# Swaps in an antibody Fv against trehalose synthase

The target is trehalose synthase from Klebsiella pneumoniae.

Target sequence: MFGRGDFEVLEVKNPSVFAFVRSSAEEVVLVVNNLSRFSQPAALELGRFAGKVPIELVGRVPFPSIETQPYPLALGPHGFYWFRLEESA

Starting Fv, numbered sequentially along each chain: VH: EVQLVESGGGLVQPGGSLRLSCAASGFTFSFIDAHWVRQAPGQGLEWVAYIGTLIGSTSYADSVKGRFTISADTSKNTAYLQMNSLRAEDTAVYYCARNRFFRRGGGTYGSPGYWGQGTLVTVSS VL: DIQMTQSPSSLSASVGDRVTITCRASQSSSINVAWYQQKPGKAPKLLIYSTDILLSGVPSRFSGSRSGTDFTLTISSLQPEDFATYYCQQSIYFFSPATFGQGTKVEIK

Structure prediction before any mutation:
């Protein structure tokens, strides 16, 4: 069952990677999952979020700011990332 | 401090219904990912259901499919288990559990790591 | 989904003994296993996650390992507080079913 926030699946060239954005009045969350048992690269089309900083939720670690170019990530086997997308300071 | 509190257990006749609640506090996430796990008297742990509001998915053990429905209210940080068409073999202590997330290699992983005290459901004439 | 077959179902041991508990996954895959301790009347307590990583505060006498589809919990020197029932659990993703083994009761000899 889906929650009440906005839900958008992102197109990703790597078929092993499932990525989506959830949006609400309070936050925008990016989720990236590796559905395979092998490490996988992803290049995410996040240009509409350019200027925002992905803050990784579990470790609370900032990742590089989003730009118009595809956003690279590497994921371990069955791994995932949760990011809150925040304005840069 | 993370706390999970189950409620709604009790005595019910076969064919009856019951609704369990799991209220959570101390989590920093705005999304719910919750399991229900039951344990019949003298028996092992049996996973029952999962809900994740982050990816919008639910899943159920074969033994409860079609009879039980898991749901969540993120504004109350509460998960629910609606149990219909109850049978004697559903008699158990029902635990709610939330994943403990951890970092390993290139990603984040999870296993049920936070548990409530359990609530007893007895299905008997 | 993957079935977990846990053995033995029970064992008797003395304080100081080395205890080994095994779970076999029904499929060969890159899965990770968690181990839980449960005492009567209490909820399960997570000991080990991701096959071999101890949760903070868990004594170092506990360890986890893997060989192929066999996952093992070892208690190197059993202590009085370790008499309990132990469960393995696996899931491929955090949003997958959390499949438990049948449990192993460790009793005082």

Every structure and binding outcome here is computed from modelled interfaces, not measured.

## Light S30G/F94Y

Q: How does light S30G/F94Y compare with the starting design?

A: It is predicted to boost binding and becomes the best design so far. In CDR-L3, Tyr94 packs on target Phe80 and Trp82 as the phenylalanine did. In CDR-L1, Gly30 grazes target His78, where serine had no steady contact. Heavy Gly106 and Thr108 gain hydrogen bonds to target Tyr81 and Phe80, respectively. Neither swap can be credited alone.

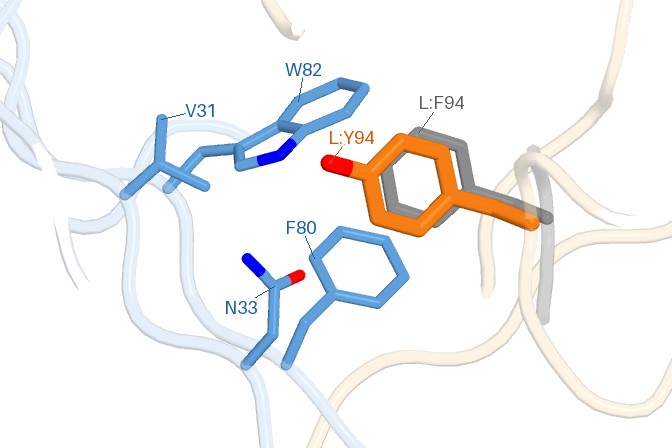
Light F94Y near target Phe80 and Trp82, with the old side chain gray, the new one orange and target residues blue. The close-ups each come from a single predicted structure, whose polar contacts are dashed; the text follows the consensus of the predictions, so the two can differ.

## Light Y93W

Q: What does light Y93W do in CDR-L3?

A: Predicted affinity is essentially unchanged, so Tyr93 stays. Tryptophan repeats tyrosine's hydrogen bond to the target Leu35 backbone and its packing on Leu35 and His78. Added packing elsewhere, by heavy Ile55 and light Phe95, brings no clear benefit.

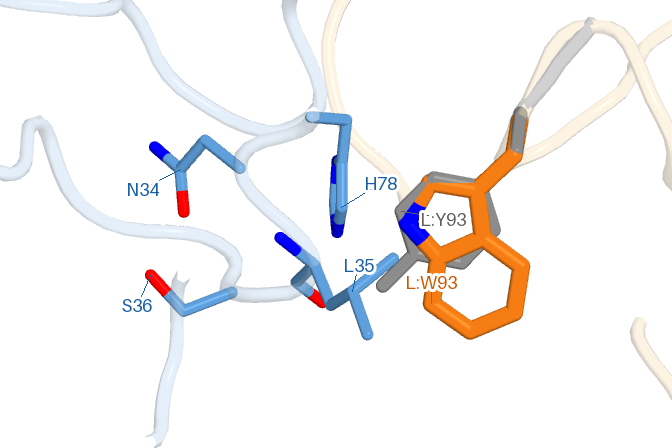
Light Y93W beside target Leu35 and His78.

## Heavy T108K

Q: What follows from heavy T108K in CDR-H3?

A: Predicted affinity falls sharply, and the candidate has no reliable pose. Thr108 packs on target Val58 and Phe80 and pairs backbones with Phe80. A flexible, charged lysine may suit that largely nonpolar patch poorly.

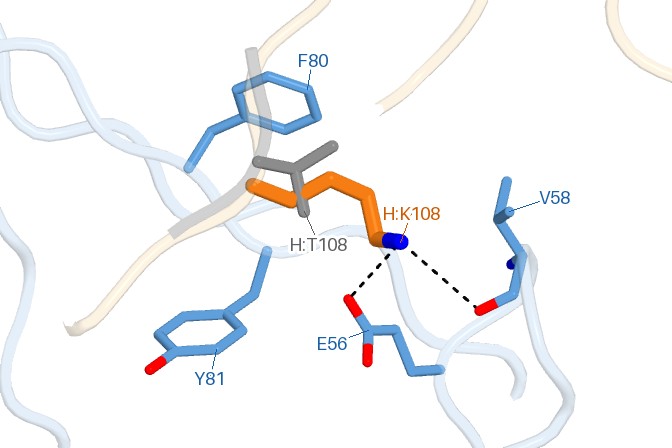
Heavy T108K near target Glu56, Val58 and Phe80.

## Heavy T28Y/G107L, light Y93V

Q: How does heavy T28Y/G107L fare with light Y93V?

A: It ranks worse. In CDR-H1, Tyr28 turns a glancing contact with target Arg60 into packing on Arg60 and Arg84, with hydrogen bonds to Arg84 and Glu86. Heavy Leu107 packs on target His78, while light Val93 loses steady contact. The pose shifts, costing heavy Gly106 both its hydrogen bonds and heavy Phe101 its packing on target Val58. Those losses may outweigh the new contacts.

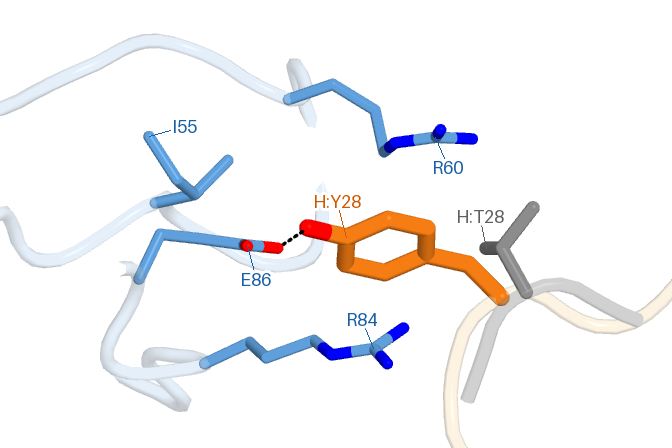
Heavy T28Y near target Arg60, Arg84 and Glu86, with the old binder laid onto the new pose.

## Heavy F102R/T108N, light Y94P

Q: What comes of heavy F102R/T108N with light Y94P?

A: This is a far poorer predicted binder, with no dependable pose. Heavy Phe102 only brushes target Val58, but heavy Thr108 and light Tyr94 both pack on target Phe80. Replacing both may strip that ring of its partners, though no swap is isolated.

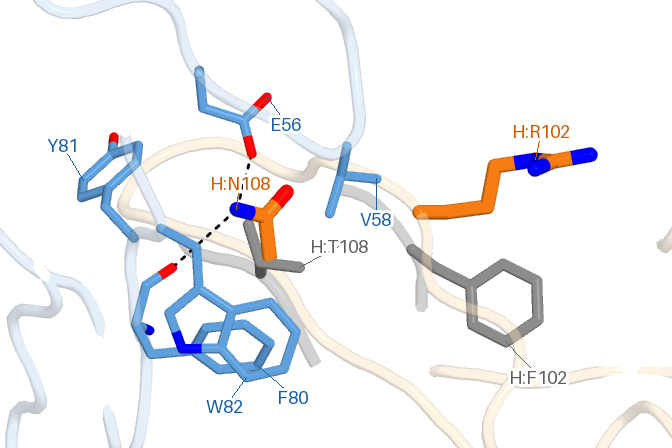
Heavy T108N and F102R near target Val58, Phe80 and Trp82.

## Heavy G106Q

Q: What happens with heavy G106Q in CDR-H3?

A: The swap is expected to reduce affinity greatly, and the pose becomes uncertain. Gly106 hydrogen-bonds through its backbone to target Gly76 and Tyr81. That close approach probably depends on glycine's small size or backbone freedom.

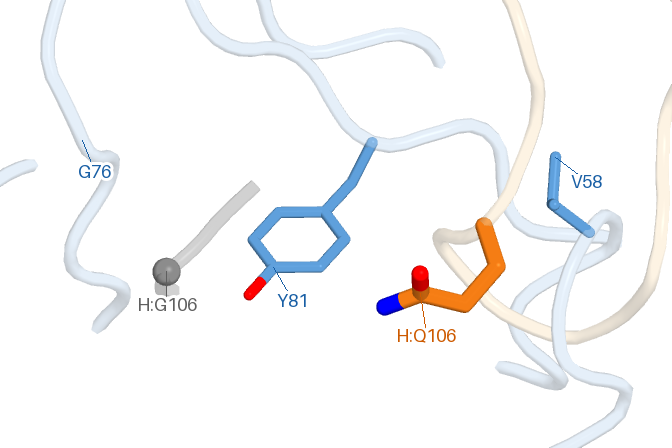
Heavy G106Q near target Gly76 and Tyr81, with the variant laid onto the earlier pose.

## Heavy F29V/T53W, light F95Y

Q: Where does heavy F29V/T53W with light F95Y land?

A: It ranks worse and cannot be placed with confidence. Beforehand, heavy Phe29 packs on target Leu57, heavy Thr53 in CDR-H2 makes a backbone hydrogen bond to target Arg22, and light Phe95 skims target Asn33 and Leu35. Lost packing or tryptophan's bulk could be responsible.

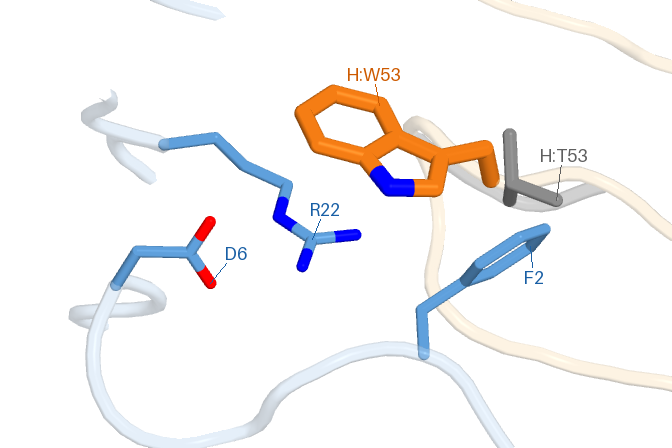
Heavy T53W near target Phe2, Asp6 and Arg22.

## Heavy T108I, light G30S/Y93S

Q: What is the effect of heavy T108I with light G30S/Y93S?

A: The combination is predicted to diminish binding. Heavy Ile108 extends its packing to target Glu56 and Tyr81 but lacks threonine's extra hydrogen bond to Phe80. Light Ser30 packs on target Pro77, while light Ser93 gives up target Leu35 and hardly reaches His78. Heavy Gly106 loses its bond to target Tyr81. This candidate alone cannot assign the blame.

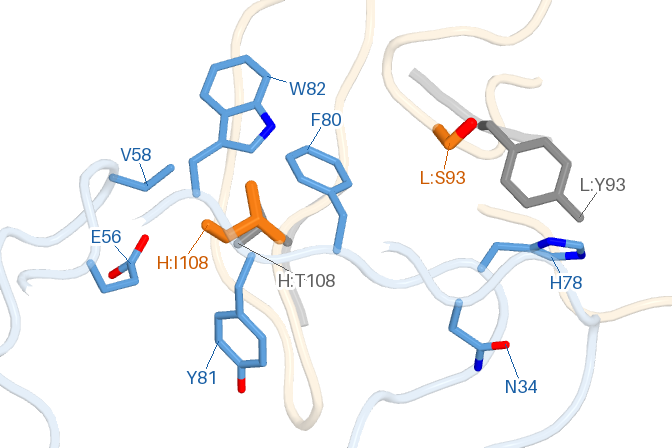
Heavy T108I and light Y93S near target Val58, His78 and Phe80.

## Light Y93S

Q: What does light Y93S do by itself?

A: Predicted affinity rises, making this the best design so far. The contacts do not explain it: serine drops tyrosine's hold on target Leu35 and only grazes His78, and heavy Gly106 again loses its bond to target Tyr81. The previous candidate's setback therefore probably comes from heavy T108I, light G30S or both.

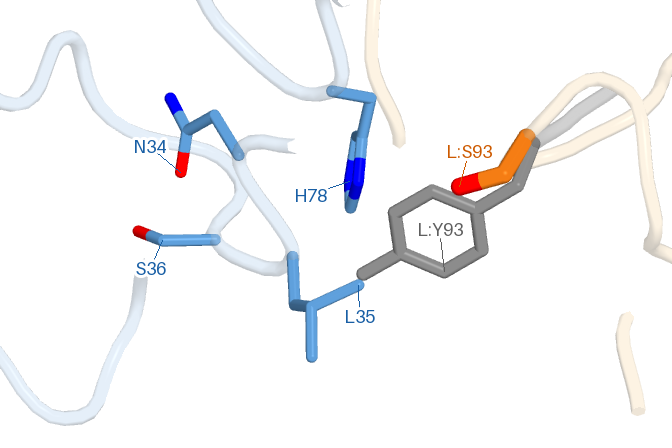
Light Y93S beside target Leu35 and His78.

## Light I31V

Q: How does light I31V in CDR-L1 fare?

A: It gives a poorer predicted binder, so Ile31 stays. Isoleucine has no steady target contact, and valine just brushes target His78. Heavy Leu54 loses its packing on target Val29, so the effect may be indirect.

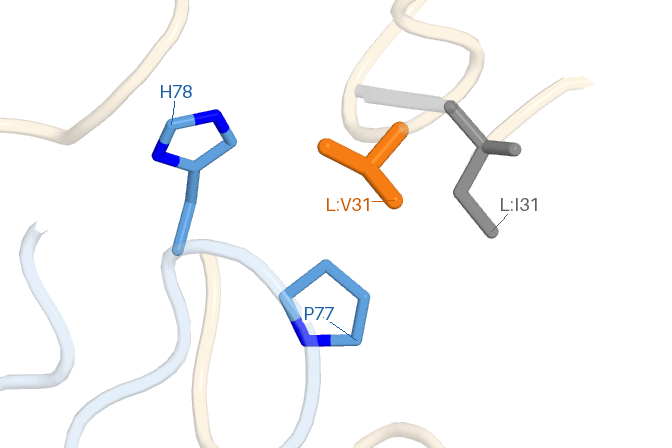
Light I31V near target Pro77 and His78.

## Heavy G107R

Q: What results from heavy G107R in CDR-H3?

A: Predicted affinity falls steeply, and no trustworthy pose emerges. In the best design so far, the Gly107 backbone hydrogen-bonds to target Tyr81. As at its neighbor Gly106, a large side chain may disturb the loop's close fit.

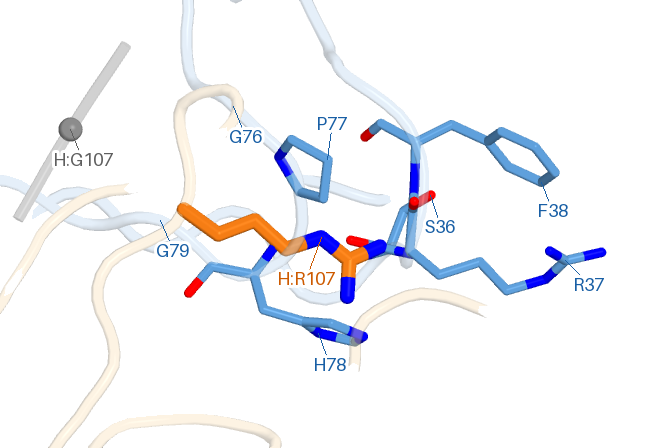
Heavy G107R near target Gly76, Pro77 and His78, with the variant laid onto the earlier pose.

## Heavy F31Y/T108Y, light N32Y

Q: What does heavy F31Y/T108Y with light N32Y bring?

A: It is expected to enhance affinity greatly and becomes the best design so far. Heavy Tyr108 keeps threonine's packing on target Val58 and Phe80 and the backbone pairing with Phe80. It adds packing on Glu56 and Tyr81, plus hydrogen bonds to Glu56 and the Gly59 backbone. Heavy Arg103 also gains a bond to target Tyr81.

In CDR-H1, Tyr31 stays on target Phe2, trades Val29 and Trp82 for Leu57, and hydrogen-bonds to Glu27. Light position 32 makes no steady contact before or after. Both heavy tyrosines plausibly contribute, but this candidate cannot separate them.

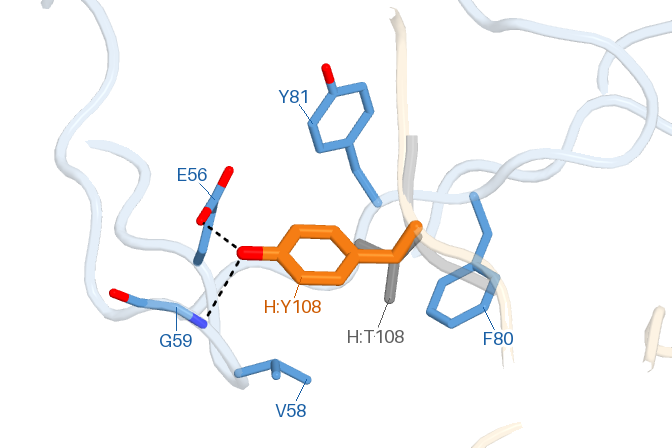
Heavy T108Y among target Glu56, Val58, Gly59, Phe80 and Tyr81.

## Heavy Y108V

Q: What happens with heavy Y108V?

A: It ranks far worse. Valine keeps the contacts with target Val58 and Phe80 but loses those with Glu56, Gly59 and Tyr81. Heavy Arg103 and Tyr31 also lose hydrogen bonds. This single swap shows how much the prediction depends on Tyr108.

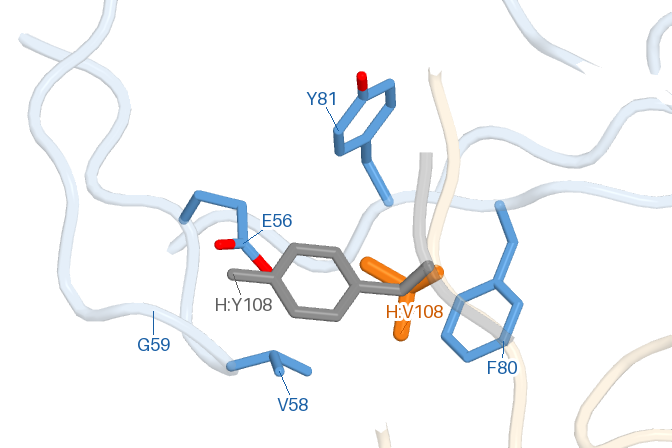
Heavy Y108V near target Glu56, Val58 and Phe80.

## Heavy Y108I

Q: How does heavy Y108I compare?

A: It is predicted to diminish binding markedly. Isoleucine packs on the same four target residues as tyrosine but cannot hydrogen-bond to Glu56 or Gly59, and heavy Arg103 again loses its bond to target Tyr81. Nonpolar contact alone appears unable to replace a ring tipped with a hydroxyl.

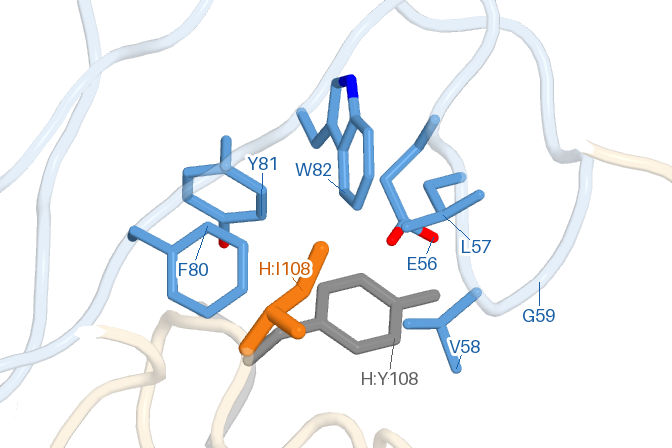
Heavy Y108I near target Glu56, Val58, Phe80 and Tyr81.

## Heavy Y108R/Y109R, light Y94F

Q: What comes of heavy Y108R/Y109R with light Y94F?

A: The candidate is a much poorer predicted binder. Heavy Arg108 forms a salt bridge with target Glu56 but loses Gly59 and Tyr81. Heavy Arg109 keeps the hydrogen bond to the target Pro77 backbone without tyrosine's packing on Pro77, His78 and Gly79. Light Phe94 loses the bond that Tyr94 now makes to target Trp82. The salt bridge apparently cannot offset these combined losses.

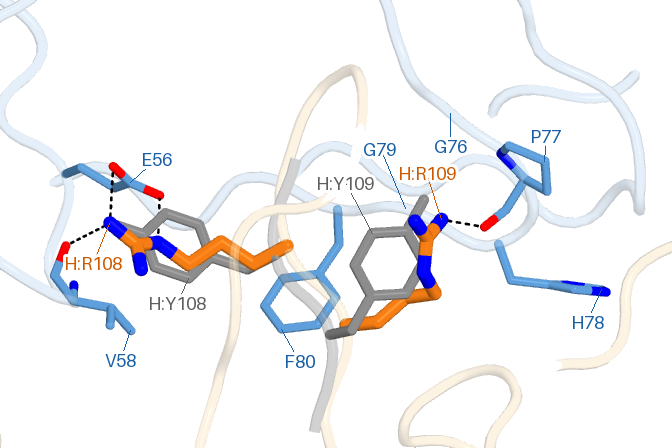
Heavy Y108R and Y109R near target Glu56, Pro77, His78 and Phe80.

## Heavy I55T

Q: What does heavy I55T do in CDR-H2?

A: Predicted affinity holds about level, and Ile55 stays. Both residues pack on target Phe20, suggesting that a smaller branched side chain suffices here.

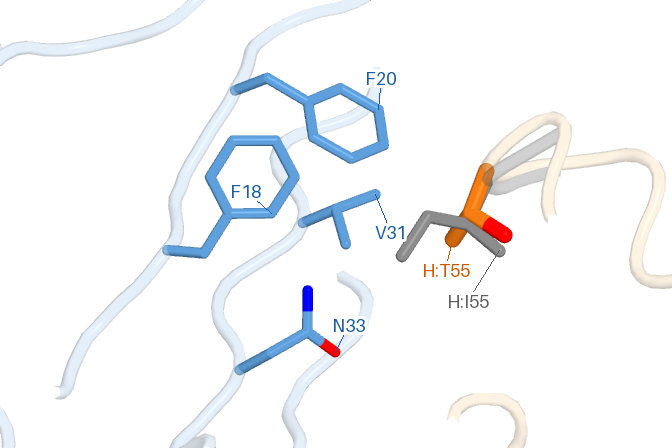
Heavy I55T beside target Phe18 and Phe20.

## Heavy L54I/G106N/Y108K

Q: How does heavy L54I/G106N/Y108K fare?

A: It ranks far worse, with no reliable pose. Leu54 in CDR-H2 normally packs on target Val29, Val31 and Trp82. Replacing Gly106 and placing lysine at 108 both echo earlier single-swap setbacks, so little can be inferred about L54I.

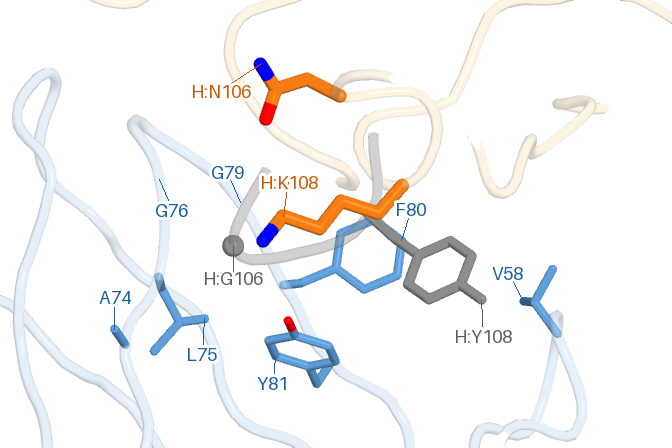
Heavy Y108K and G106N near target Val58, Gly76 and Phe80, with the variant laid onto the earlier pose.

## What this target wants

The best design overall carries heavy F31Y/T108Y and light S30G/N32Y/Y93S/F94Y. It is a far better predicted binder than the start, with a confidently modelled interface.

Final sequence: VH: EVQLVESGGGLVQPGGSLRLSCAASGFTFSYIDAHWVRQAPGQGLEWVAYIGTLIGSTSYADSVKGRFTISADTSKNTAYLQMNSLRAEDTAVYYCARNRFFRRGGGYYGSPGYWGQGTLVTVSS VL: DIQMTQSPSSLSASVGDRVTITCRASQSSGIYVAWYQQKPGKAPKLLIYSTDILLSGVPSRFSGSRSGTDFTLTISSLQPEDFATYYCQQSISYFSPATFGQGTKVEIK

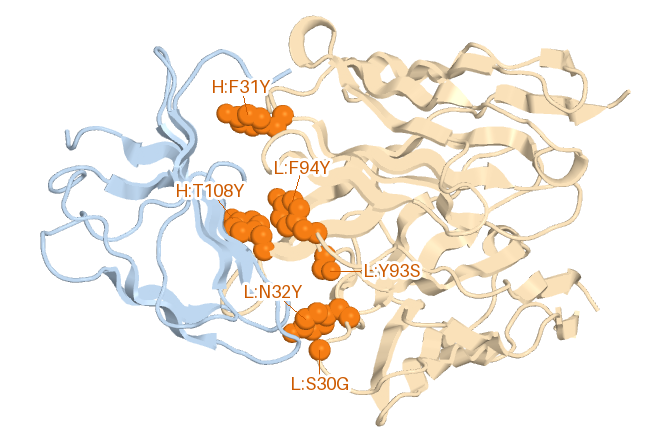
The final complex, with the target pale blue, the binder pale orange and side chains that differ from the start as orange spheres.

The predictions favor a CDR-H3 lying close along target Gly76 to Tyr81. Heavy Gly106 and Gly107 supply backbone hydrogen bonds, and heavy Tyr108 covers target Val58 and Phe80 while bonding to Glu56 and Gly59. Around them, the design retains heavy Phe101 on the same nonpolar patch, heavy Arg103 paired with target Glu56, and heavy Tyr109 on target Pro77 to Gly79.

Aromatic or nonpolar side chains at heavy 29, heavy 54 and light 94 surround target Trp82, and heavy Tyr31 bonds to target Glu27, though none is tested alone. Serine is favored over tyrosine at light 93, isoleucine over valine at light 31, and heavy 55 accepts isoleucine or threonine.

The predictions argue against enlarging heavy Gly106 or Gly107, and against replacing heavy Tyr108 with an aliphatic or positively charged residue. Extra contacts elsewhere look unpromising when they unseat CDR-H3.